# Side-chain chemistry at a nanobody interface with a DUF561 protein

A surface that mixes charged side chains, exposed backbone and nonpolar patches poses a chemical problem: a binder must cover the nonpolar groups while compensating the polar ones for the water they lose. Here that surface belongs to a DUF561 domain-containing protein from Gracilibacillus, and the binder is a nanobody. All structures and binding changes are computed, and none is confirmed by measurement.

Target sequence: MTTLHLITNGKIIADKEIKKIGGLAEHIDFLHVREKQAPAKDLCFLIEKMIEAGLPEEKIIINDRADLAKIYHCKGVQLAYHSVPVREVVRTFPDLQVGKSVHTLQEAIEAEEEGADYIVFGHVYRTQSKPGLAPKGLATLETIVNQVSVPVIAIGGIDVTNLNATLNAGAKGVAVMSTIWDADEPYRVSQQLRTMLDNWKEERVE

Starting nanobody: QVQLVESGGGLVQAEGSLRLSCLVSGDTFGSFAAGWYRQAPGKQREFVARISVGGVARYADSVRGRFTISKDNSKKTLYLQMGSLQPEDTAVYYCRLDGWVDYWGQGTQVTVSS

Here is the predicted structure of the unmutated complex.
């Protein structure tokens, strides 16, 4: 039940990064295509290349572009502050899974009320690490988890050193970018994160 | 292991009503969006209705106003109340849990006679 989300970093135009996706697909639950500068035709090409590289379309989530998610039979769409409102996307694309990026408790409550299937909350570990003190984002995460029913995916500074604390706060999954893409051995890091999530899921059946 | 078992299908006259049920085994039901799909002979499977974890219902345009989706988490049961049935509603109806992993039922036949 705890999921691993990988978010593209704006560099996947390079063929060598696309070829890595096939190996990563066994470890991640979803890949979020987040390429804000790319026109629709380039996004279509990219989605097709990722599928050819071994990423199943049901593991693909498209940032912002609900139409492309529908066209390519992707898992769903991830909406941000600048995206079409959740309620309009769920009305127009009623069979699509819809996530919403949020930063506050109020935004999380509104996203659930509009029909979001899950939310992505960040940034949990953005700017500081002080001994003996919980990050401010972690306390907010815990508050949100206790006040909404939808799964909460945590993002922002998450790695192997803080994953368990993030799950203890009640996150149902995590999203990472540089933790995998910038690792010396992305497949090993993704496998390690996967193993930690699977062990947590077995220990935290509630 | 998650199993979905549909029931409540059958033969009904046009303008009639049916209520479909989907009983979900295991403890995953409350953690997933849930929905109904249908497939008529020779057609692709199509979306009918979906209810989010938060309880927000969505409908295909062809059934809006005639069908109502609901769930009872304590009974682990998803419902589809179908009213004003027409011959074009004839199909096999499938229950689905729609989350990070998808689970499908085996389907129940609904036949609407004119």
């Amino acid at each position: 039940m705890t999921t691993l989300h990988l978010i593209t970093n704006g560099k996947i135009i390079a063929d060598k990064e696309i070829k890595k996706i096939g190996g990563l697909a066994e470890h991640i639950d979803f890949l979020h295509v987040r390429e804000k500068q790319a026109p629709a035709k380039d996004l279509c090409f990219l989605i097709e290349k990722m599928i050819e590289a071994g990423l199943p379309e049901e593991k693909i989530i498209i940032n912002d572009r609900a139409d492309l998610a529908k066209i390519y039979h992707c898992k769903g769409v991830q909406l941000a502050y600048h995206s079409v409102p959740v309620r309009e996307v769920v009305r127009t694309f009623p069979d699509l899974q819809v996530g919403k990026s949020v930063h506050t408790l109020q935004e999380a409550i509104e996203a659930e009320e509009e029909g979001a299937d899950y939310i992505v909350f960040g940034h949990v570990y953005r700017t500081q690490s002080k001994p003996g003190l919980a990050p401010k984002g972690l306390a907010t995460l815990e508050t949100i988890v206790n006040q909404v029913s939808v799964p909460v995916i945590a993002i922002g500074g998450i790695d192997v050193t803080n994953l368990n604390a993030t799950l203890n706060a009640g996150a149902k999954g995590v999203a990472v970018m540089s933790t995998i893409w910038d690792a010396d051995e992305p497949y090993r890091v993704s496998q390690q994160l996967r193993t930690m999530l699977d062990n947590w899921k077995e220990e935290r059946v509630e | 292991q998650v199993q979905l078992v549909e029931s409540g299908g059958g033969l009904v006259q046009a303008e009639g009503s049916l209520r479909l049920s989907c009983l979900v085994s295991g403890d995953t039901f409350g953690s997933f969006a849930a929905g109904w799909y249908r497939q008529a002979p020779g057609k692709q499977r199509e979306f009918v209705a979906r209810i989010s974890v938060g309880g927000v219902a969505r409908y295909a345009d062809s059934v809006r106003g005639r069908f109502t989706i609901s769930k009872d988490n304590s009974k682990k049961t998803l419902y589809l109340q179908m009213g004003s049935l027409q011959p074009e509603d004839t199909a096999v109806y499938y229950c689905r849990l729609d989350g990070w992993v998808d689970y499908w039922g085996q389907g129940t036949q609904v036949t609407v006679s004119s």

Numbering is sequential along each chain, not by an antibody scheme. Initially, the binder's CDR2 and framework residue F47 meet the target around P94, D117 and V150, while CDR3 reaches target K75 and a patch around F30 and Y118. Each round mutates the working design, the best so far.

## Round 1. S52E

Binder S52, in CDR2, lies just within reach of target G115, A116 and D117. Predicted engagement of the target wanes sharply with S52E, and the mutation is dropped. No reliable pose emerges, so the new contacts are unknown. Glutamate probably crowds this spot and brings negative charge close to target D117.

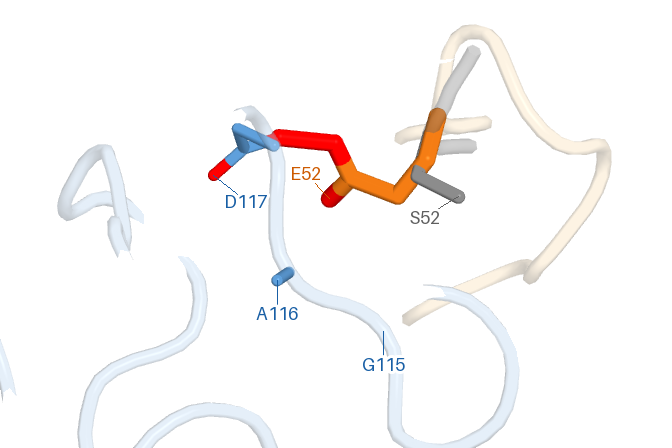
S52E beside target G115, A116 and D117, with the old side chain gray, the new one orange and target residues blue. These views use one predicted model apiece and draw its polar contacts as dashes; the discussion ignores those that don't recur across predictions.

## Round 2. F32D

Binder F32, in CDR1, has no stable contact with the target. The modelled interaction is essentially unaffected by F32D, so the working design stands. Aspartate finds no partner either, which may explain the indifference. Elsewhere, target K75 loses both its salt bridge to binder D98 and its unfavorable proximity to binder R96.

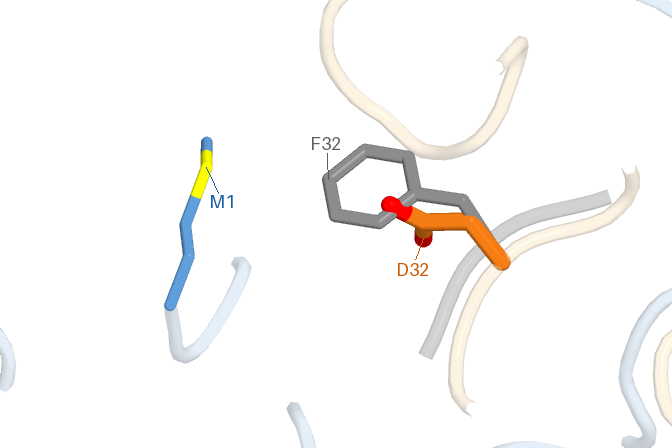
F32D, shown with target M1.

## Round 3. F29S

Binder F29, also in CDR1, likewise lacks a consistent partner. In the F29S variant, predicted recognition of the target improves, and this becomes the working design. Serine only grazes target M1, but binder F32 now packs against target Q97, D117 and Y118. Binder D98 and R96 disengage from target K75. Removing the ring plausibly lets CDR1 settle against the target.

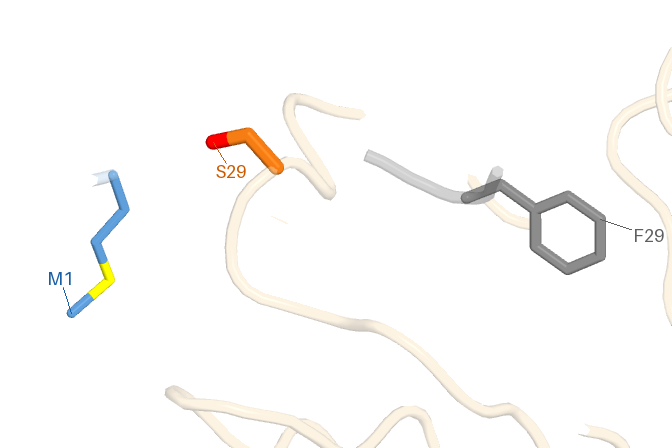
F29S near target M1, with the old binder superposed on the new pose.

## Round 4. G54M and D98N

Binder G54, in CDR2, brushes target E112 and V150, while D98, in CDR3, brushes target Q97. Predicted affinity falls steeply after the two mutations, and neither is kept. Methionine packs on target E112, and asparagine remains marginal at target Q97. Lost glycine flexibility or lost negative charge could be responsible, but the contacts do not explain so large a decline.

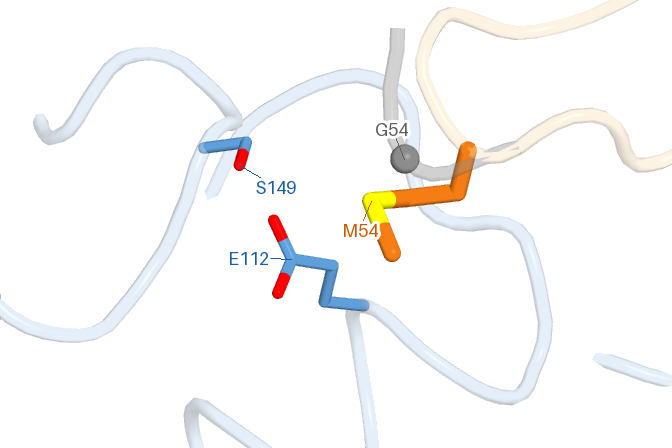
G54M, shown with target E112 and S149.

## Round 5. F32N and G54K

Binder F32 now rests on target Q97, D117, Y118 and P151, while G54 skims target E112 and V150. Together, F32N and G54K make little difference to predicted binding and are not adopted. Asparagine hydrogen-bonds to target Q97 and the D117 backbone while still packing on P151, and lysine lies against target E112. Polar bonds may replace the ring's packing, although the two mutations could also offset each other.

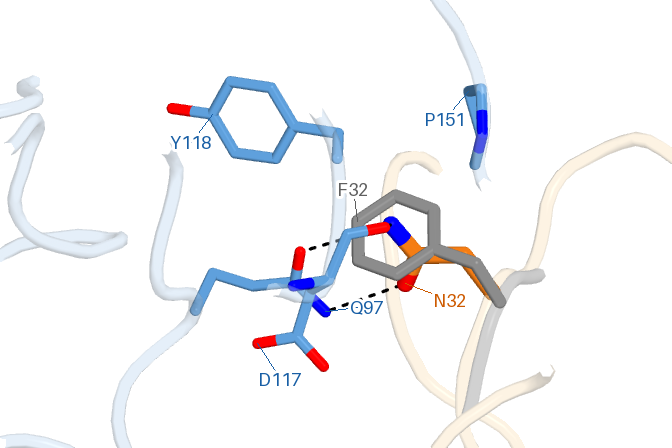
F32N among target Q97, D117, Y118 and P151.

## Round 6. F32Y and V56T

Binder F32 occupies the same patch, and V56, in CDR2, packs on target G115. According to the structural model, F32Y with V56T greatly decreases binding, so both are discarded. Threonine retains the contact with target G115, but tyrosine makes no stable contact. Its added hydroxyl may not fit where phenylalanine does, though a cost from the more polar threonine cannot be excluded.

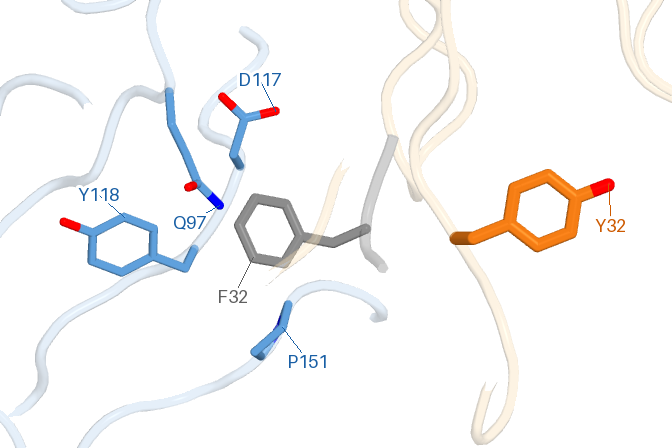
F32Y, shown with target Q97, D117, Y118 and P151.

## Round 7. G99D and D102W

In CDR3, the backbone of binder G99 hydrogen-bonds to target K75 and Q97, and binder D102 forms a salt bridge with that lysine. Computed engagement wanes markedly with G99D and D102W, and the working design is retained. D99 loses those bonds, W102 merely packs on the lysine, and binder F32 leaves target Q97, D117 and Y118. A new backbone bond from binder W100 to target K75 apparently cannot compensate. Either mutation could drive the loss.

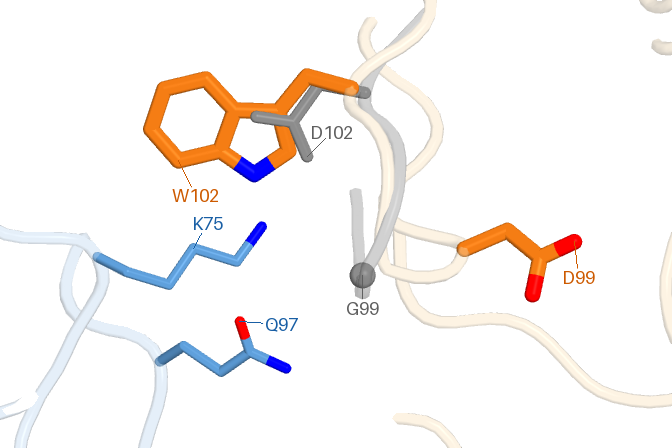
D102W and G99D, shown with target K75 and Q97.

## Round 8. A34M and V101N

Binder A34, in CDR1, has no steady target contact, while V101, in CDR3, packs on target M1. The predicted interaction benefits from A34M with V101N, and both are carried forward. Methionine also stays off the target, and asparagine only brushes target M1 and K75. However, binder D98 now packs on and hydrogen-bonds to target Q97, and the W100 backbone bonds to target K75, although binder D102 loses its salt bridge. The gain seems indirect, perhaps from a repositioned CDR3, and cannot be assigned to either mutation.

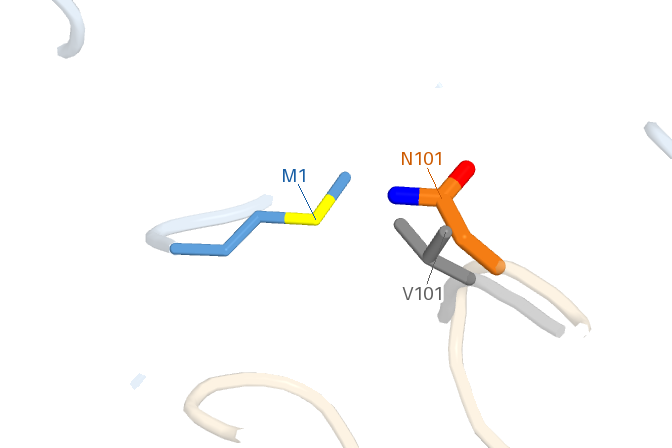
V101N beside target M1.

## Round 9. F32L and V53S

Binder F32 covers target Q97, D117, Y118 and P151, and V53, in CDR2, packs on target V150. With F32L and V53S, modelled recognition roughly equals that of the working design, which stays in place. Both replacements keep their predecessors' partners, suggesting that smaller side chains can suffice. Binder D102 regains target K75, while binder D98 and G99 lose their hydrogen bonds to target Q97.

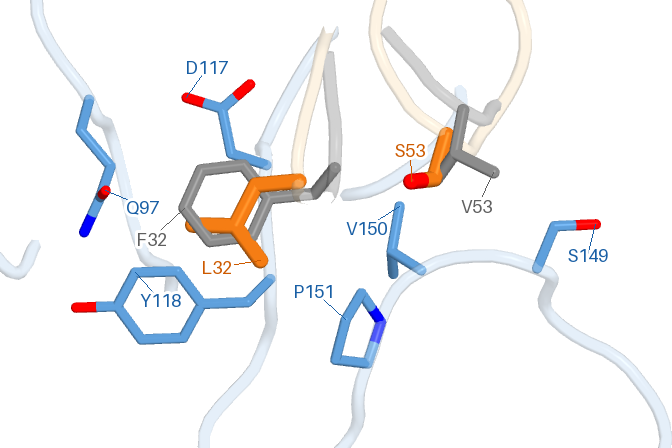
F32L and V53S, shown with target Q97, D117, Y118, V150 and P151.

## Round 10. S29L and W100F

Binder S29 grazes target M1. Binder W100, in CDR3, packs on target M1, T3, H5, F30 and Y118, and its backbone bonds to target K75. Predicted affinity is reduced after S29L and W100F, so neither is retained. Phenylalanine keeps most of the packing and reaches target I153, but loses M1 and the backbone bond. Leucine has no steady partner, and binder F32 withdraws from target Q97, D117 and Y118. This echoes the original F29 and hints that bulk at binder position 29 displaces CDR1, though W100F may contribute.

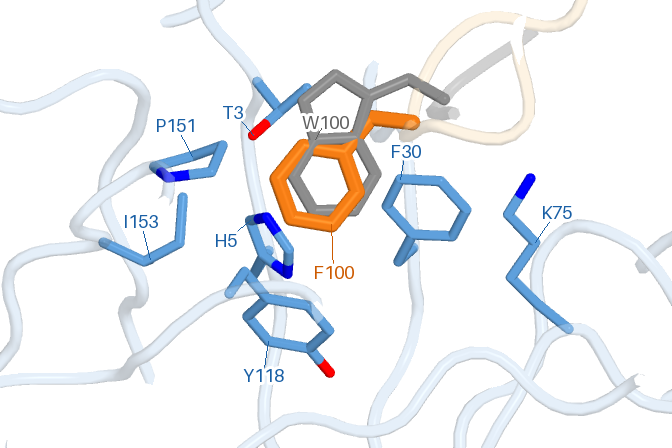
W100F, shown with target T3, H5, F30, K75, Y118 and I153.

## Round 11. G54R

Binder G54 lightly touches target E112, S149 and V150. G54R is predicted to hurt binding and is set aside. Arginine forms a salt bridge with target E112, yet binder V53 loses its packing on target V150, as does V56 on target G115. The ion pair apparently does not repay the disturbance to CDR2. No tested side chain here brings a gain, although lysine is tolerated alongside F32N.

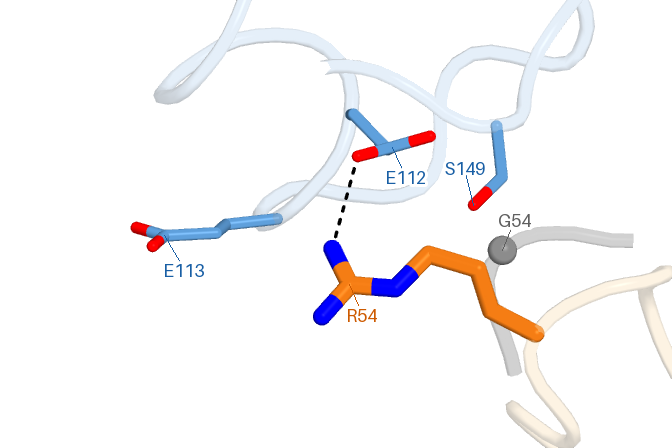
G54R, shown with target E112, E113 and S149.

## Round 12. A33G and W100K

Binder A33, in CDR1, makes glancing contact with target D117, while W100 holds the patch around target T3, F30 and Y118. According to the model, A33G with W100K increases binding, and the pair enters the working design. Glycine has no stable contact. Lysine packs on target T3 and D29, despite the like charge of target R194 nearby. Binder S29 gains a backbone-to-backbone hydrogen bond with target M1, and binder F32 trades target D117 for F30. CDR1 may be moving into space vacated by tryptophan, but neither mutation is tested alone.

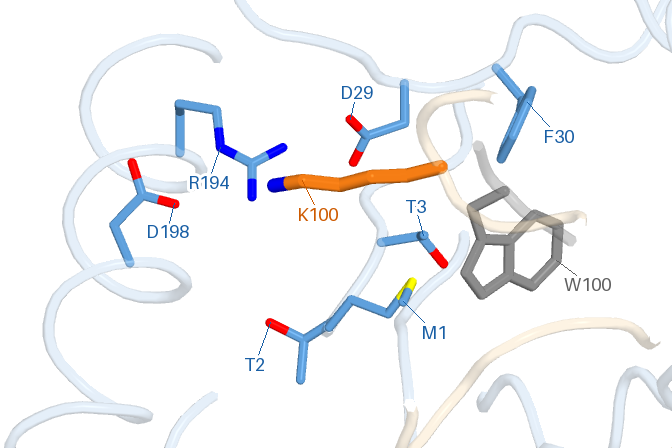
W100K, shown with target M1, T3, D29, F30 and R194.

## Round 13. R58N and L97Y

Binder R58, in CDR2, packs on target V90 and P94, hydrogen-bonds to the backbone of P94, L96 and G115, and forms a salt bridge with D117. Binder L97, in CDR3, grazes target M1. Predicted engagement wanes with R58N and L97Y, and both are rejected. Asparagine retains only target V90, and tyrosine finds no steady partner. Losing arginine's reach and charge is the likeliest cause, although the pairing leaves this unproven.

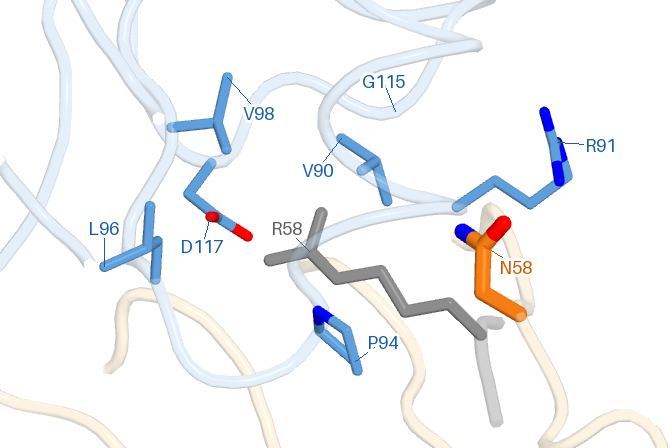
R58N, shown with target V90, P94, L96, G115 and D117.

## Round 14. S52I

Binder S52 still sits at the margin of target G115, A116 and D117. The computed interaction suffers severely with S52I, so serine stays. Isoleucine packs on target G115 and D117, but binder V53 loses target S149 and V150, and binder S29 loses its bond to target M1. Since charged and nonpolar replacements both fare badly, limited space is the probable constraint.

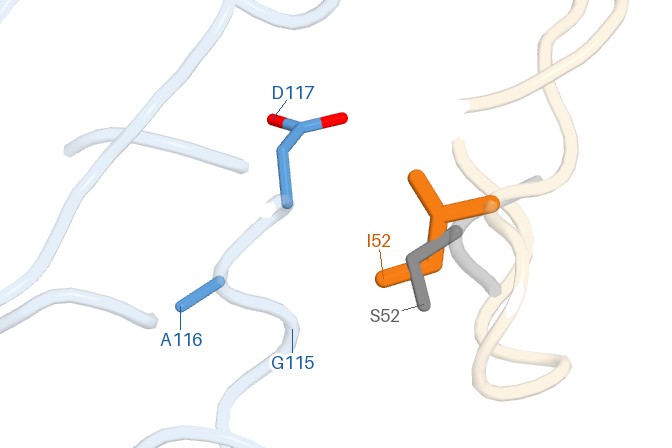
S52I beside target G115, A116 and D117.

## Round 15. S29F

Binder S29 is hydrogen-bonded, backbone to backbone, with target M1. With S29F, which restores the original residue, predicted recognition is poorer, and the working design is kept. Phenylalanine has no stable contact, and binder F32 shifts from target F30, Q97 and Y118 toward M1. This supports the inference that a small residue at binder position 29 helps seat F32.

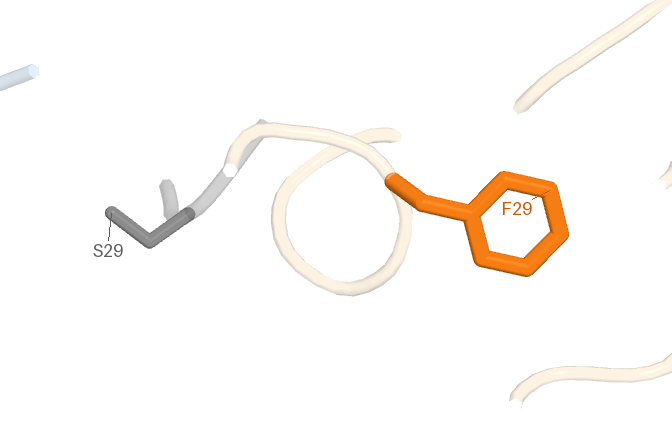
S29F, with the old binder superposed on the new pose and no target residue close enough to draw.

## What the predictions favor at this site

The best design carries F29S, A33G, A34M, W100K and V101N. Its interface is modelled with confidence, and its predicted binding is far better than that of the starting nanobody.

Final sequence: QVQLVESGGGLVQAEGSLRLSCLVSGDTSGSFGMGWYRQAPGKQREFVARISVGGVARYADSVRGRFTISKDNSKKTLYLQMGSLQPEDTAVYYCRLDGKNDYWGQGTQVTVSS

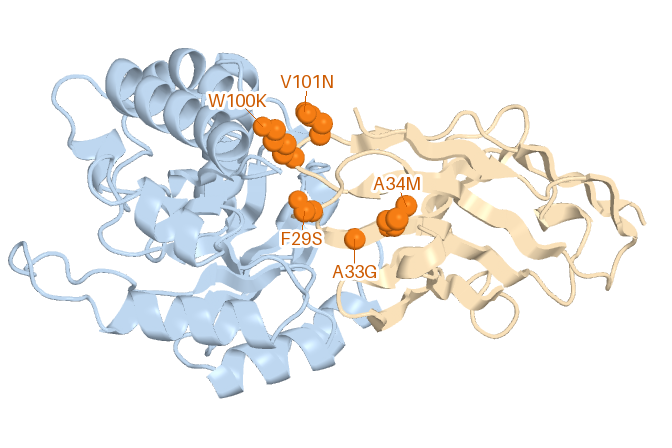
The final complex, with the target pale blue, the binder pale orange and side chains that differ from the start as orange spheres.

The predictions favor keeping the binder's R50 and R58 against target D117, with R58 also bonding to the target backbone. Nonpolar packing comes from binder F47 on target P94 and D95, V53 around target V150, and V56 on target G115. In the final CDR3, acidic D98 and D102 and the backbone of G99 hold target K75.

In CDR1, the models prefer serine at position 29, which appears to let binder F32 settle among target F30, Q97, Y118 and P151. Leucine and asparagine are tolerated at position 32 in the pairs tested. Binder position 100 need not be aromatic, since lysine serves well alongside G33.

The clearest things to avoid are larger side chains at binder positions 29 and 52, and arginine in place of G54. Tyrosine at position 32, methionine at 54 and replacements of R58, G99 or D102 are suspect on the evidence of paired mutations. Overall, the predictions favor side chains that let the loops sit together on the target over those that add a local contact at their neighbors' expense.